# Side-chain substitutions in a minibinder against a luciferase-like domain

The binder covered two adjoining surfaces of a luciferase-like domain-containing protein from Chloroflexota: the C-terminal helix and the neighbouring β-sheet. The starting design, a 67-residue minibinder, laid its first two helices against the target helix, paired a short strand with the sheet and placed its third helix across the sheet's face.

Target sequence: MLELAGAIADGVLLSWTAASYLDQAIQLVRDGANKAGRDPSEVDISGYLRVVVTDDLEAGRDSLQREIARYAGGGHYQSYFRNTGFDAEMVGAQAARDHSDNPATAAAISVNMQSELGVVGPAEVCRARIEELRGMGLTKPVIAPLTVGDTKDSYERTIKALAL

Starting binder sequence: SKEEEVLKLIKEFIEYFKDEMTEDEVKEMIKLLKKLIKNNTLIIPKGYEDEEDIKKVFEKFLKKEDN

Predicted structure:
């Protein structure tokens, strides 16, 4: 899929791509472009990021954990997460789902998986992480804000922090 | 046009929160969202949690984005 996108598309929107897998994902896109005789730099690499700027780190991590857990329940995301570094988390999530234990499903989402798939923390931490990802090749972030506390306040806080 | 879709997304963001925002807050938020777009960063408004909706919006940015 990523090689084909590199061969024929103007851009790619990466979804649920772990930071540690980003190099490989981008290389697959660039390989596809090269095989098609295209300049790889002409394929835009965008990524869908879940971000919340908050000093309440526990609430922020909870919000991200629940969002990831929504996708850990089955289908192609289970297989995708297993293949991109999160096999143990998906084994645990599936076992919890087999017992209809939604809190345990969320609890299976490790701190490492959270740090790989989302951005939670104070303003400067979030800005630095996003610029780190941009430097790794995620040149066009597509930010989906998470919510901590009041939704309006949470969105404003994140937008203001990222616009600096 | 792609610019029109960006403005539509900003308007939808503001529309979602308009009853909770003063006129000055709305103007500030528009300014911030435009600044982010100039830095190749798109903010997805509340209500666009379905990845299919996000893909539709993203497809309109593919041909106009530069660095």
């Amino acid at each position: 899929m990523l090689e084909l996108a590199g061969a024929i598309a103007d851009g790619v929107l990466l979804s649920w791509t772990a930071a540690s897998y980003l190099d490989q994902a981008i290389q697959l896109v660039r390989d596809g472009a090269n095989k098609a005789g295209r300049d790889p730099s002409e394929v835009d690499i965008s990524g869908y990021l879940r971000v919340v700027v908050t000093d309440d780190l526990e609430a922020g991590r909870d919000s991200l954990q629940r969002e990831i857990a929504r996708y850990a329940g089955g289908g192609h995301y289970q297989s995708y997460f297993r293949n991109t570094g999160f096999d143990a988390e998906m084994v645990g999530a599936q076992a919890a789902r087999d017992h209809s234990d939604n809190p345990a499903t969320a609890a299976a989402i490790s701190v490492n998986m959270q740090s790989e798939l989302g951005v939670v923390g104070p303003a400067e931490v979030c800005r630095a992480r996003i610029e780190e990802l941009r430097g790794m090749g995620l040149t066009k972030p597509v930010i989906a804000p998470l919510t901590v506390g009041d939704t309006k306040d949470s969105y404003e806080r994140t937008i203001k922090a990222l616009a600096l | 046009s792609k610019e029109e879709e960006v403005l539509k997304l900003i308007k939808e963001f503001i529309e979602y929160f308009k009853d909770e925002m003063t006129e000055d807050e709305v103007k500030e938020m528009i300014k911030l969202l435009k600044k982010l777009i100039k830095n190749n960063t798109l903010i997805i408004p509340k209500g666009y949690e379905d990845e299919e909706d996000i893909k539709k919006v993203f497809e309109k940015f593919l041909k106009k984005e530069d660095n």

All structures were computed, and every statement about binding rests on a prediction rather than a measurement. Each mutant carried substitutions in the binder and was compared with the current lead, initially the starting design.

## Ile43Trp and Pro45Ile

This mutant was predicted to bind more weakly than the starting design. Ile43, on the binder's strand, had packed against target Ile143, Pro145 and Ile159. Tryptophan kept these contacts and reached target Tyr155 and Thr158, while Ile45 only grazed Tyr155. Binder Phe13 and Ile44 lost packing, suggesting that the bulky indole unsettled its neighbours, although removing the proline may also have mattered.

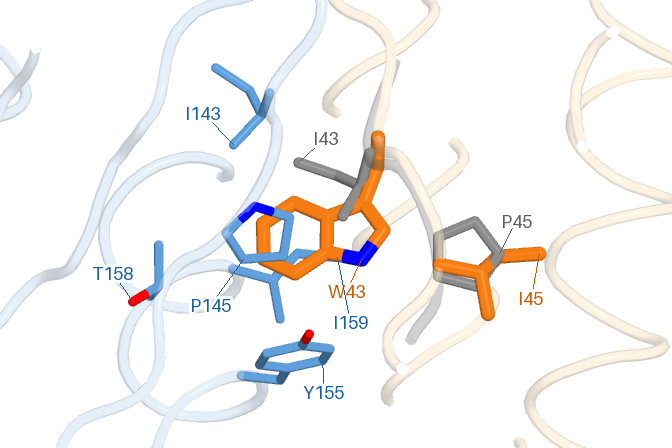
Ile43Trp and Pro45Ile near target Ile143, Pro145, Tyr155, Thr158 and Ile159, with old side chains gray, new ones orange and target residues blue. These views use one predicted model apiece and draw its polar contacts as dashes; the text follows the consensus of the predictions, so the two can differ.

## Phe17Leu and Phe58His

Predicted binding was essentially unchanged, and the starting design remained the lead. In the first helix, Leu17 kept target Tyr155 but lost the phenylalanine's contacts with Thr151 and Lys152. In the third, Phe58 had rested on target Leu13, Ser46 and Val142, whereas histidine lay against Gly11, Val12 and Leu13. Binder Glu51 also lost its salt bridge to target Arg50, without an evident net cost.

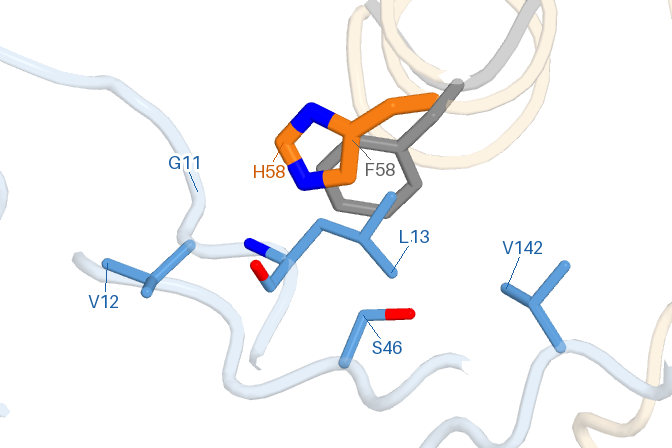
Phe58His beside target Gly11, Val12, Leu13, Ser46 and Val142.

## Ile43Val and Lys46Pro

The pair was predicted to bind more tightly and became the current lead. Val43 preserved the contacts with target Ile143, Pro145 and Ile159 using a smaller β-branched side chain, a shape well suited to strands. Pro46 kept target Tyr155 but gave up the lysine's contact with Thr151. Proline may have stiffened the loop following the strand, but the two contributions were not separated.

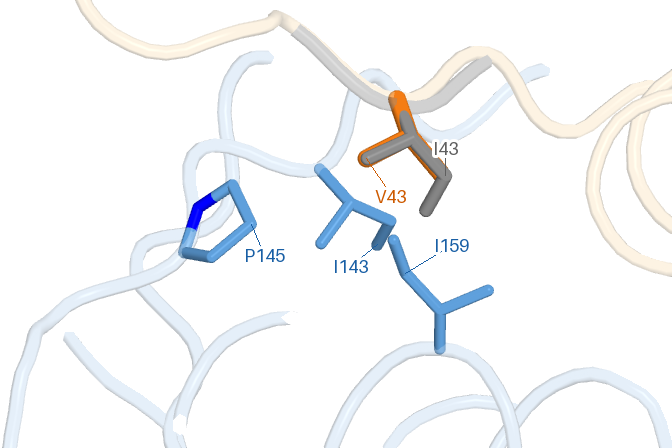
Ile43Val with target Ile143, Pro145 and Ile159.

## Leu36Tyr and Thr41Trp

These substitutions gave a mutant predicted to bind far more weakly, with no reliable placement on the target. In the lead, Leu36 of the second helix packed against target Leu162 and Ala163, and loop residue Thr41 hydrogen-bonded to target Arg134 and touched Ile143. Large aromatic rings probably crowded this region, though either substitution could have been responsible.

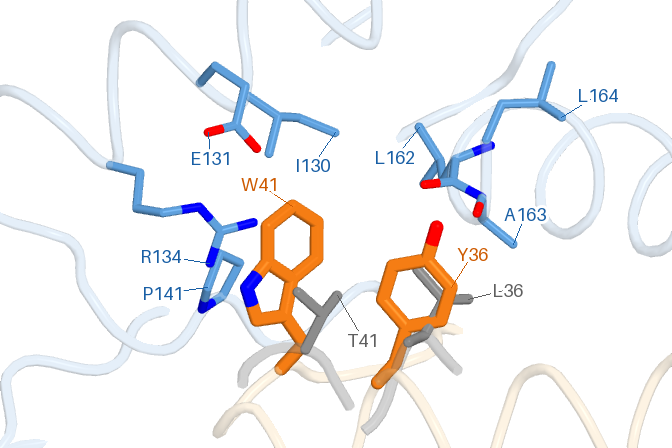
Thr41Trp and Leu36Tyr laid onto the earlier design's pose, near target Arg134, Pro141, Leu162 and Ala163.

## Leu42Phe and Phe58Val

The mutant was predicted to bind about as tightly as the lead and was not retained. Phe42 made the same backbone hydrogen bonds to target Pro141 and Ile143 as leucine had, consistent with a position that contributed mainly through its main chain. Val58 lost target Ser46 but still covered Leu13 and Val142, so an aromatic ring appeared dispensable there.

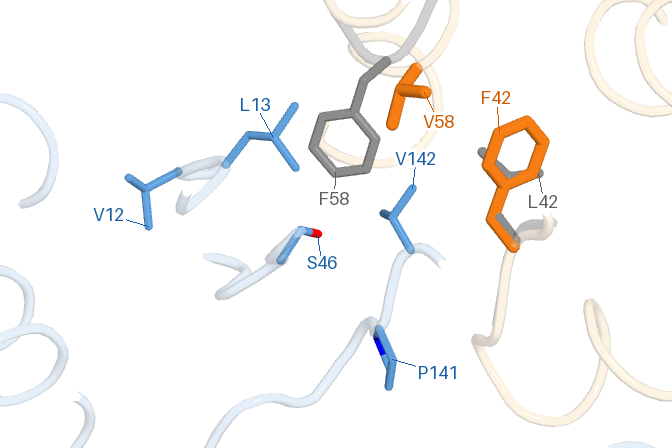
Leu42Phe and Phe58Val with target Val12, Leu13, Ser46, Pro141 and Val142.

## Leu36Arg, Val43Phe and Phe58Tyr

Much weaker binding was predicted for this combination, and the complex could not be modelled with confidence. Arg36 introduced a charge where leucine had met target Leu162 and Ala163. Phe43 put a ring where valine had fitted among target Ile143, Pro145 and Ile159, and Tyr58 added a hydroxyl over the sheet. Charge burial and crowding were plausible causes, but neither was tested alone.

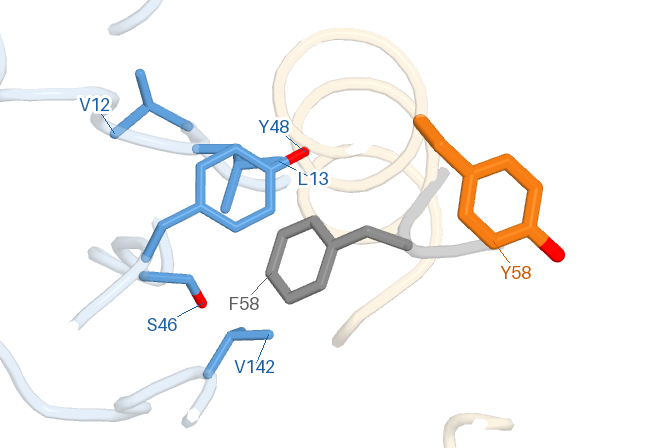
Phe58Tyr laid onto the earlier design's pose, beside target Val12, Leu13, Ser46, Tyr48 and Val142.

## Phe13Tyr, Leu32Ala and Phe58Tyr

Here predicted binding stayed level, leaving the lead in place. Tyr13 packed on target Tyr155 and Ile159 as phenylalanine had. Ala32 gave up most of the leucine's packing on the target helix, while Tyr58 gained hydrogen bonds to target Ser46 and the Val12 backbone. Gains and losses may have cancelled. Because Tyr58 was accommodated, the preceding mutant's loss more likely arose at position 36 or 43.

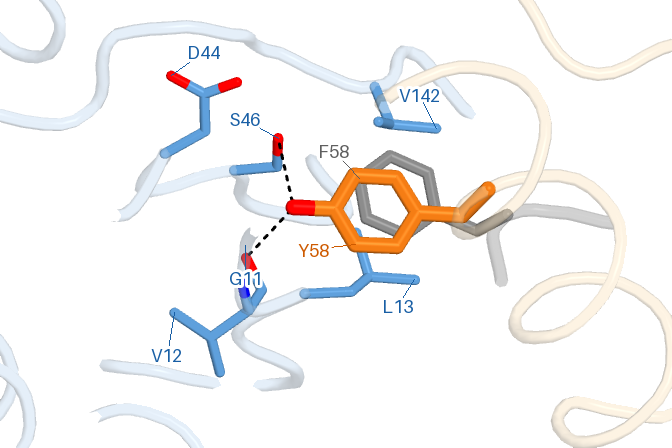
Phe58Tyr among target Gly11, Val12, Leu13, Asp44, Ser46 and Val142.

## Glu25Trp and Pro46Phe

This mutant was predicted to bind more weakly. Glu25, in the second helix, had formed a salt bridge with target Lys152 while lying close to the like-charged Glu156. Tryptophan packed on both and hydrogen-bonded to Glu156, but forfeited the bridge. Phe46 kept target Tyr155 and added a backbone hydrogen bond to it. The new contacts apparently did not repay the lost charge pair, the lost proline rigidity, or both.

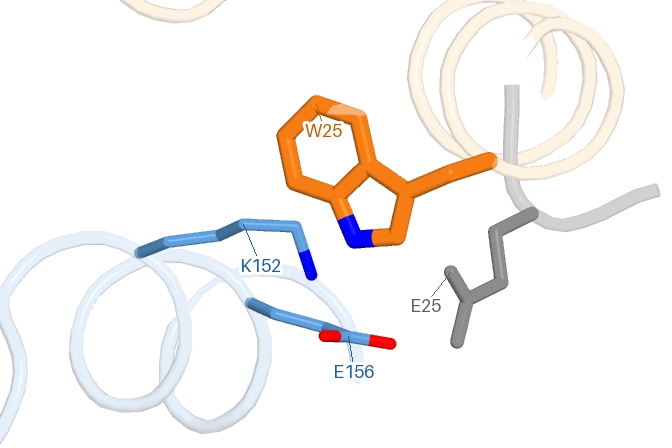
Glu25Trp beside target Lys152 and Glu156.

## Phe58Met and Phe61Val

Tighter binding was predicted, and both substitutions were carried forward into a new lead. Met58 kept target Leu13 and Val142 while losing Ser46, and residue 61 made no consistent target contact before or after. Binder Leu62 gained packing on target Val12. Removing two rings may have let the third helix settle onto the sheet, but the contacts alone explained little.

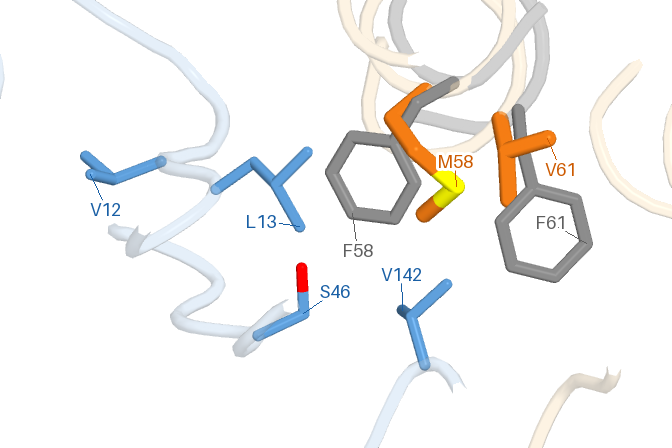
Phe58Met and Phe61Val with target Val12, Leu13, Ser46 and Val142.

## Ile44Val and Leu62Phe

The mutant was predicted to bind more weakly than the new lead. Val44 maintained the strand's backbone hydrogen bonding to target Ile143, and its packing shifted from Val142 to Ala144. Leu62 had lain against target Gly11, Val12 and Asp44, whereas phenylalanine left that patch for Lys140. Binder Glu51 also lost target Tyr48 and Arg50, suggesting a disturbance along the third helix.

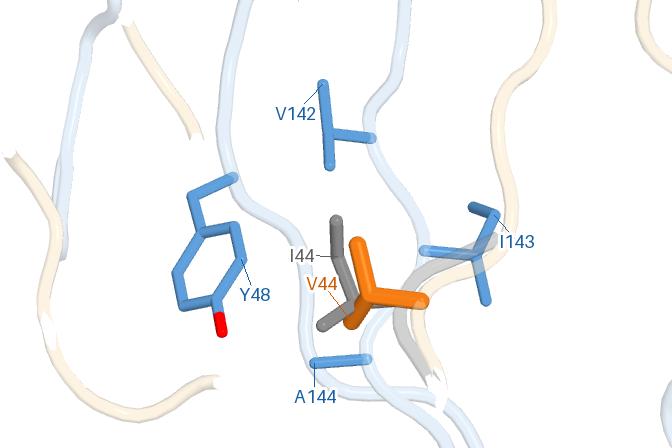
Ile44Val with target Tyr48, Val142, Ile143 and Ala144.

## Asn40Gly and Leu62Phe

This pairing also was predicted to bind more weakly. Loop residue Asn40 had packed on target Lys140, which glycine merely brushed. Phe62 again left target Gly11, Val12 and Asp44 for Lys140, and binder Glu51 again lost its salt bridge to target Arg50. The recurring pattern implicated Phe62, although added flexibility at glycine could have contributed.

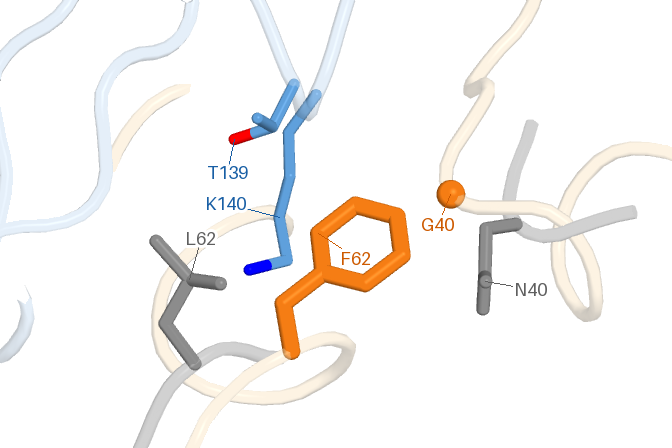
Leu62Phe and Asn40Gly near target Thr139 and Lys140, with the old binder laid onto the new pose.

## Phe13Met, Leu32Glu and Ile44Val

The triple mutant was predicted to bind more tightly and replaced the lead. Met13 preserved packing on target Tyr155 and Ile159. Glu32 lost target Ile159 but kept Lys160 and Ala163, and both it and binder Glu28 formed salt bridges with Lys160. Val44 exchanged target Val142 for Tyr48 and Ala144 while retaining its backbone pairing. Charge complementarity plausibly helped, though no substitution could be credited alone. Val44's presence here pointed further to Phe62 as the liability in their earlier pairing.

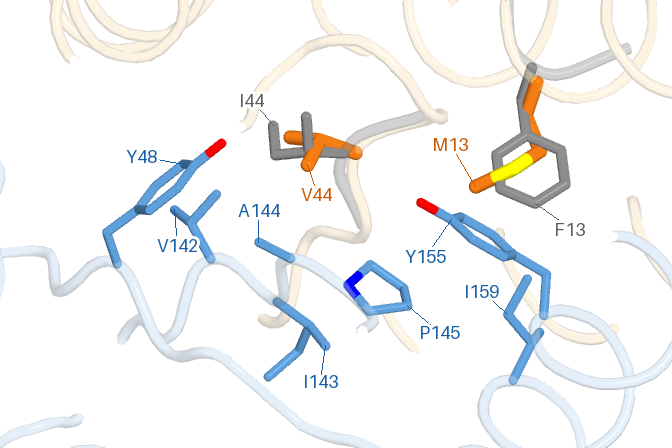
Ile44Val and Phe13Met with target Tyr48, Val142, Ile143, Ala144, Pro145, Tyr155 and Ile159.

## Val44Tyr and Lys64Arg

Predicted binding weakened sharply. Tyr44 contacted the same target residues as valine: Tyr48, Ile143 and Ala144. Residue 64, in the binder's tail, moved from target Asp10 to Gly11 and Asp44, gaining a salt bridge with Asp44 but approaching the like-charged Lys140. Binder Met13 lost target Ile159, and binder Glu28 lost its bridge to Lys160. The larger strand residue may have shifted the binder, but the contacts did not fully explain so large a drop.

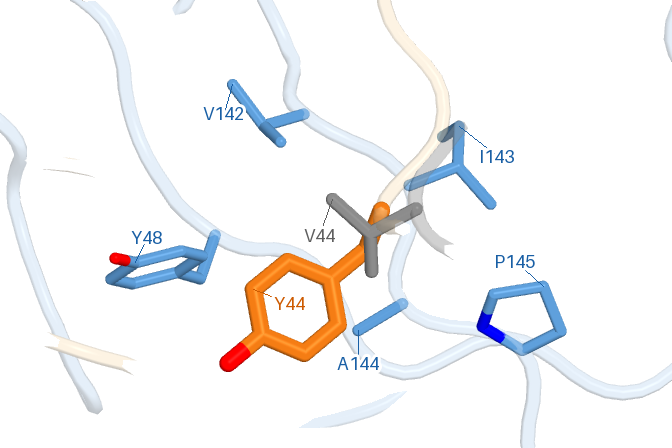
Val44Tyr with target Tyr48, Val142, Ile143, Ala144 and Pro145.

## Asn40Gly and Leu62Phe with Met13, Glu32 and Val44

On this background, the pair was predicted to bind far more weakly than the current lead. Gly40 again made only glancing contacts where asparagine had packed on target Lys140. Leu62 had rested on target Val12 and Leu13, but phenylalanine scarcely reached Asp44. Binder Met13 and Phe17 also lost target Tyr155 and Thr151, respectively, so the disturbance seemed to extend to the first helix.

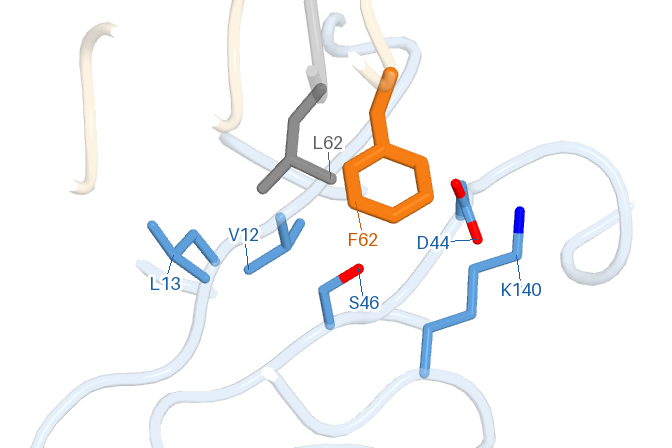
Leu62Phe near target Val12, Leu13, Asp44, Ser46 and Lys140.

## Lys18Ile and Leu62Phe

This mutant was predicted to bind more weakly, and the lead stood. Residue 18, in the first helix, had no persistent target contact as either lysine or isoleucine. Phe62 lost the leucine's packing on target Val12 and Leu13 and found no lasting replacement. Since every mutant containing Phe62 fared worse, the ring was probably a poor fit for this part of the sheet.

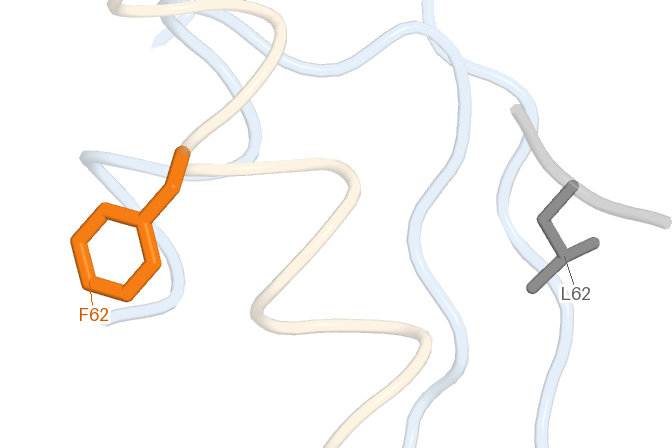
Leu62Phe, with the old binder laid onto the new pose and no target residue close enough to be drawn.

## Val43Gly and Glu49Asn

Far weaker binding was predicted, and no dependable binding pose emerged. Glycine removed the side chain that had packed against target Ile143, Pro145 and Ile159, and probably destabilised the strand. Loop residue Glu49 had hydrogen-bonded to target Arg50 and Tyr71 through its backbone, which asparagine could in principle also do. Val43Gly was therefore the likelier cause.

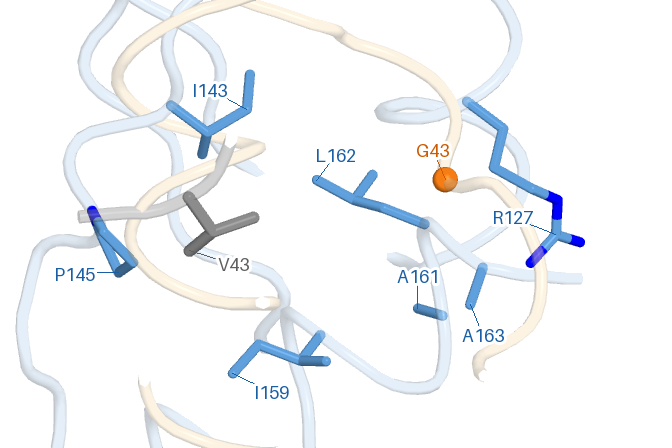
Val43Gly laid onto the earlier design's pose, near target Ile143, Pro145, Ile159, Leu162 and Ala163.

## The resulting design and the target's preferences

The best design carried Phe13Met, Leu32Glu, Ile43Val, Ile44Val, Lys46Pro, Phe58Met and Phe61Val. It was predicted to bind far more tightly than the starting design, with a confidently modelled interface.

Final binder sequence: SKEEEVLKLIKEMIEYFKDEMTEDEVKEMIKELKKLIKNNTLVVPPGYEDEEDIKKVMEKVLKKEDN

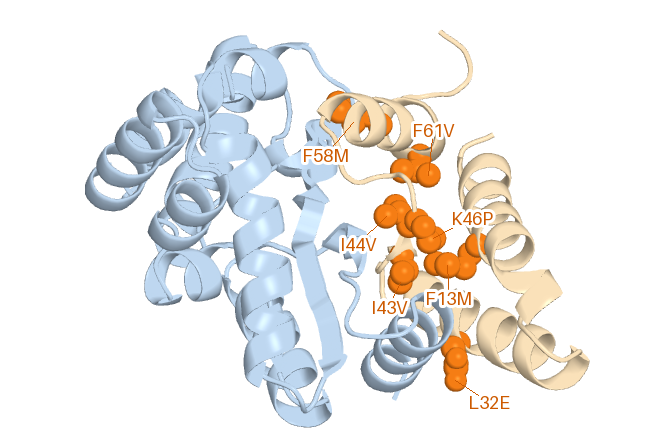
The whole final complex, with the target pale blue, the binder pale orange and side chains that differ from the start as orange spheres.

The predictions favored a binder strand paired with target Pro141 and Ile143, carrying compact β-branched side chains at positions 43 and 44 and followed by proline at 46. Along the target helix, they favored hydrophobic binder residues at 13, 17, 29 and 36 against Tyr155, Ile159, Leu162 and Ala163. Binder glutamates at 25, 28 and 32 complemented target Lys152 and Lys160, while binder Thr41 hydrogen-bonded to target Arg134. Over target Val12 and Leu13, the predictions favored leucine at binder position 62 and accepted varied side chains at 58, with methionine in the best design.

Although substitutions were always tested in combination, the predictions argued against aromatic residues at binder positions 41, 43, 44 and 62, glycine at 40 or 43, and tyrosine or arginine at 36. Overall, they favored close-fitting side chains and matched charges over added bulk.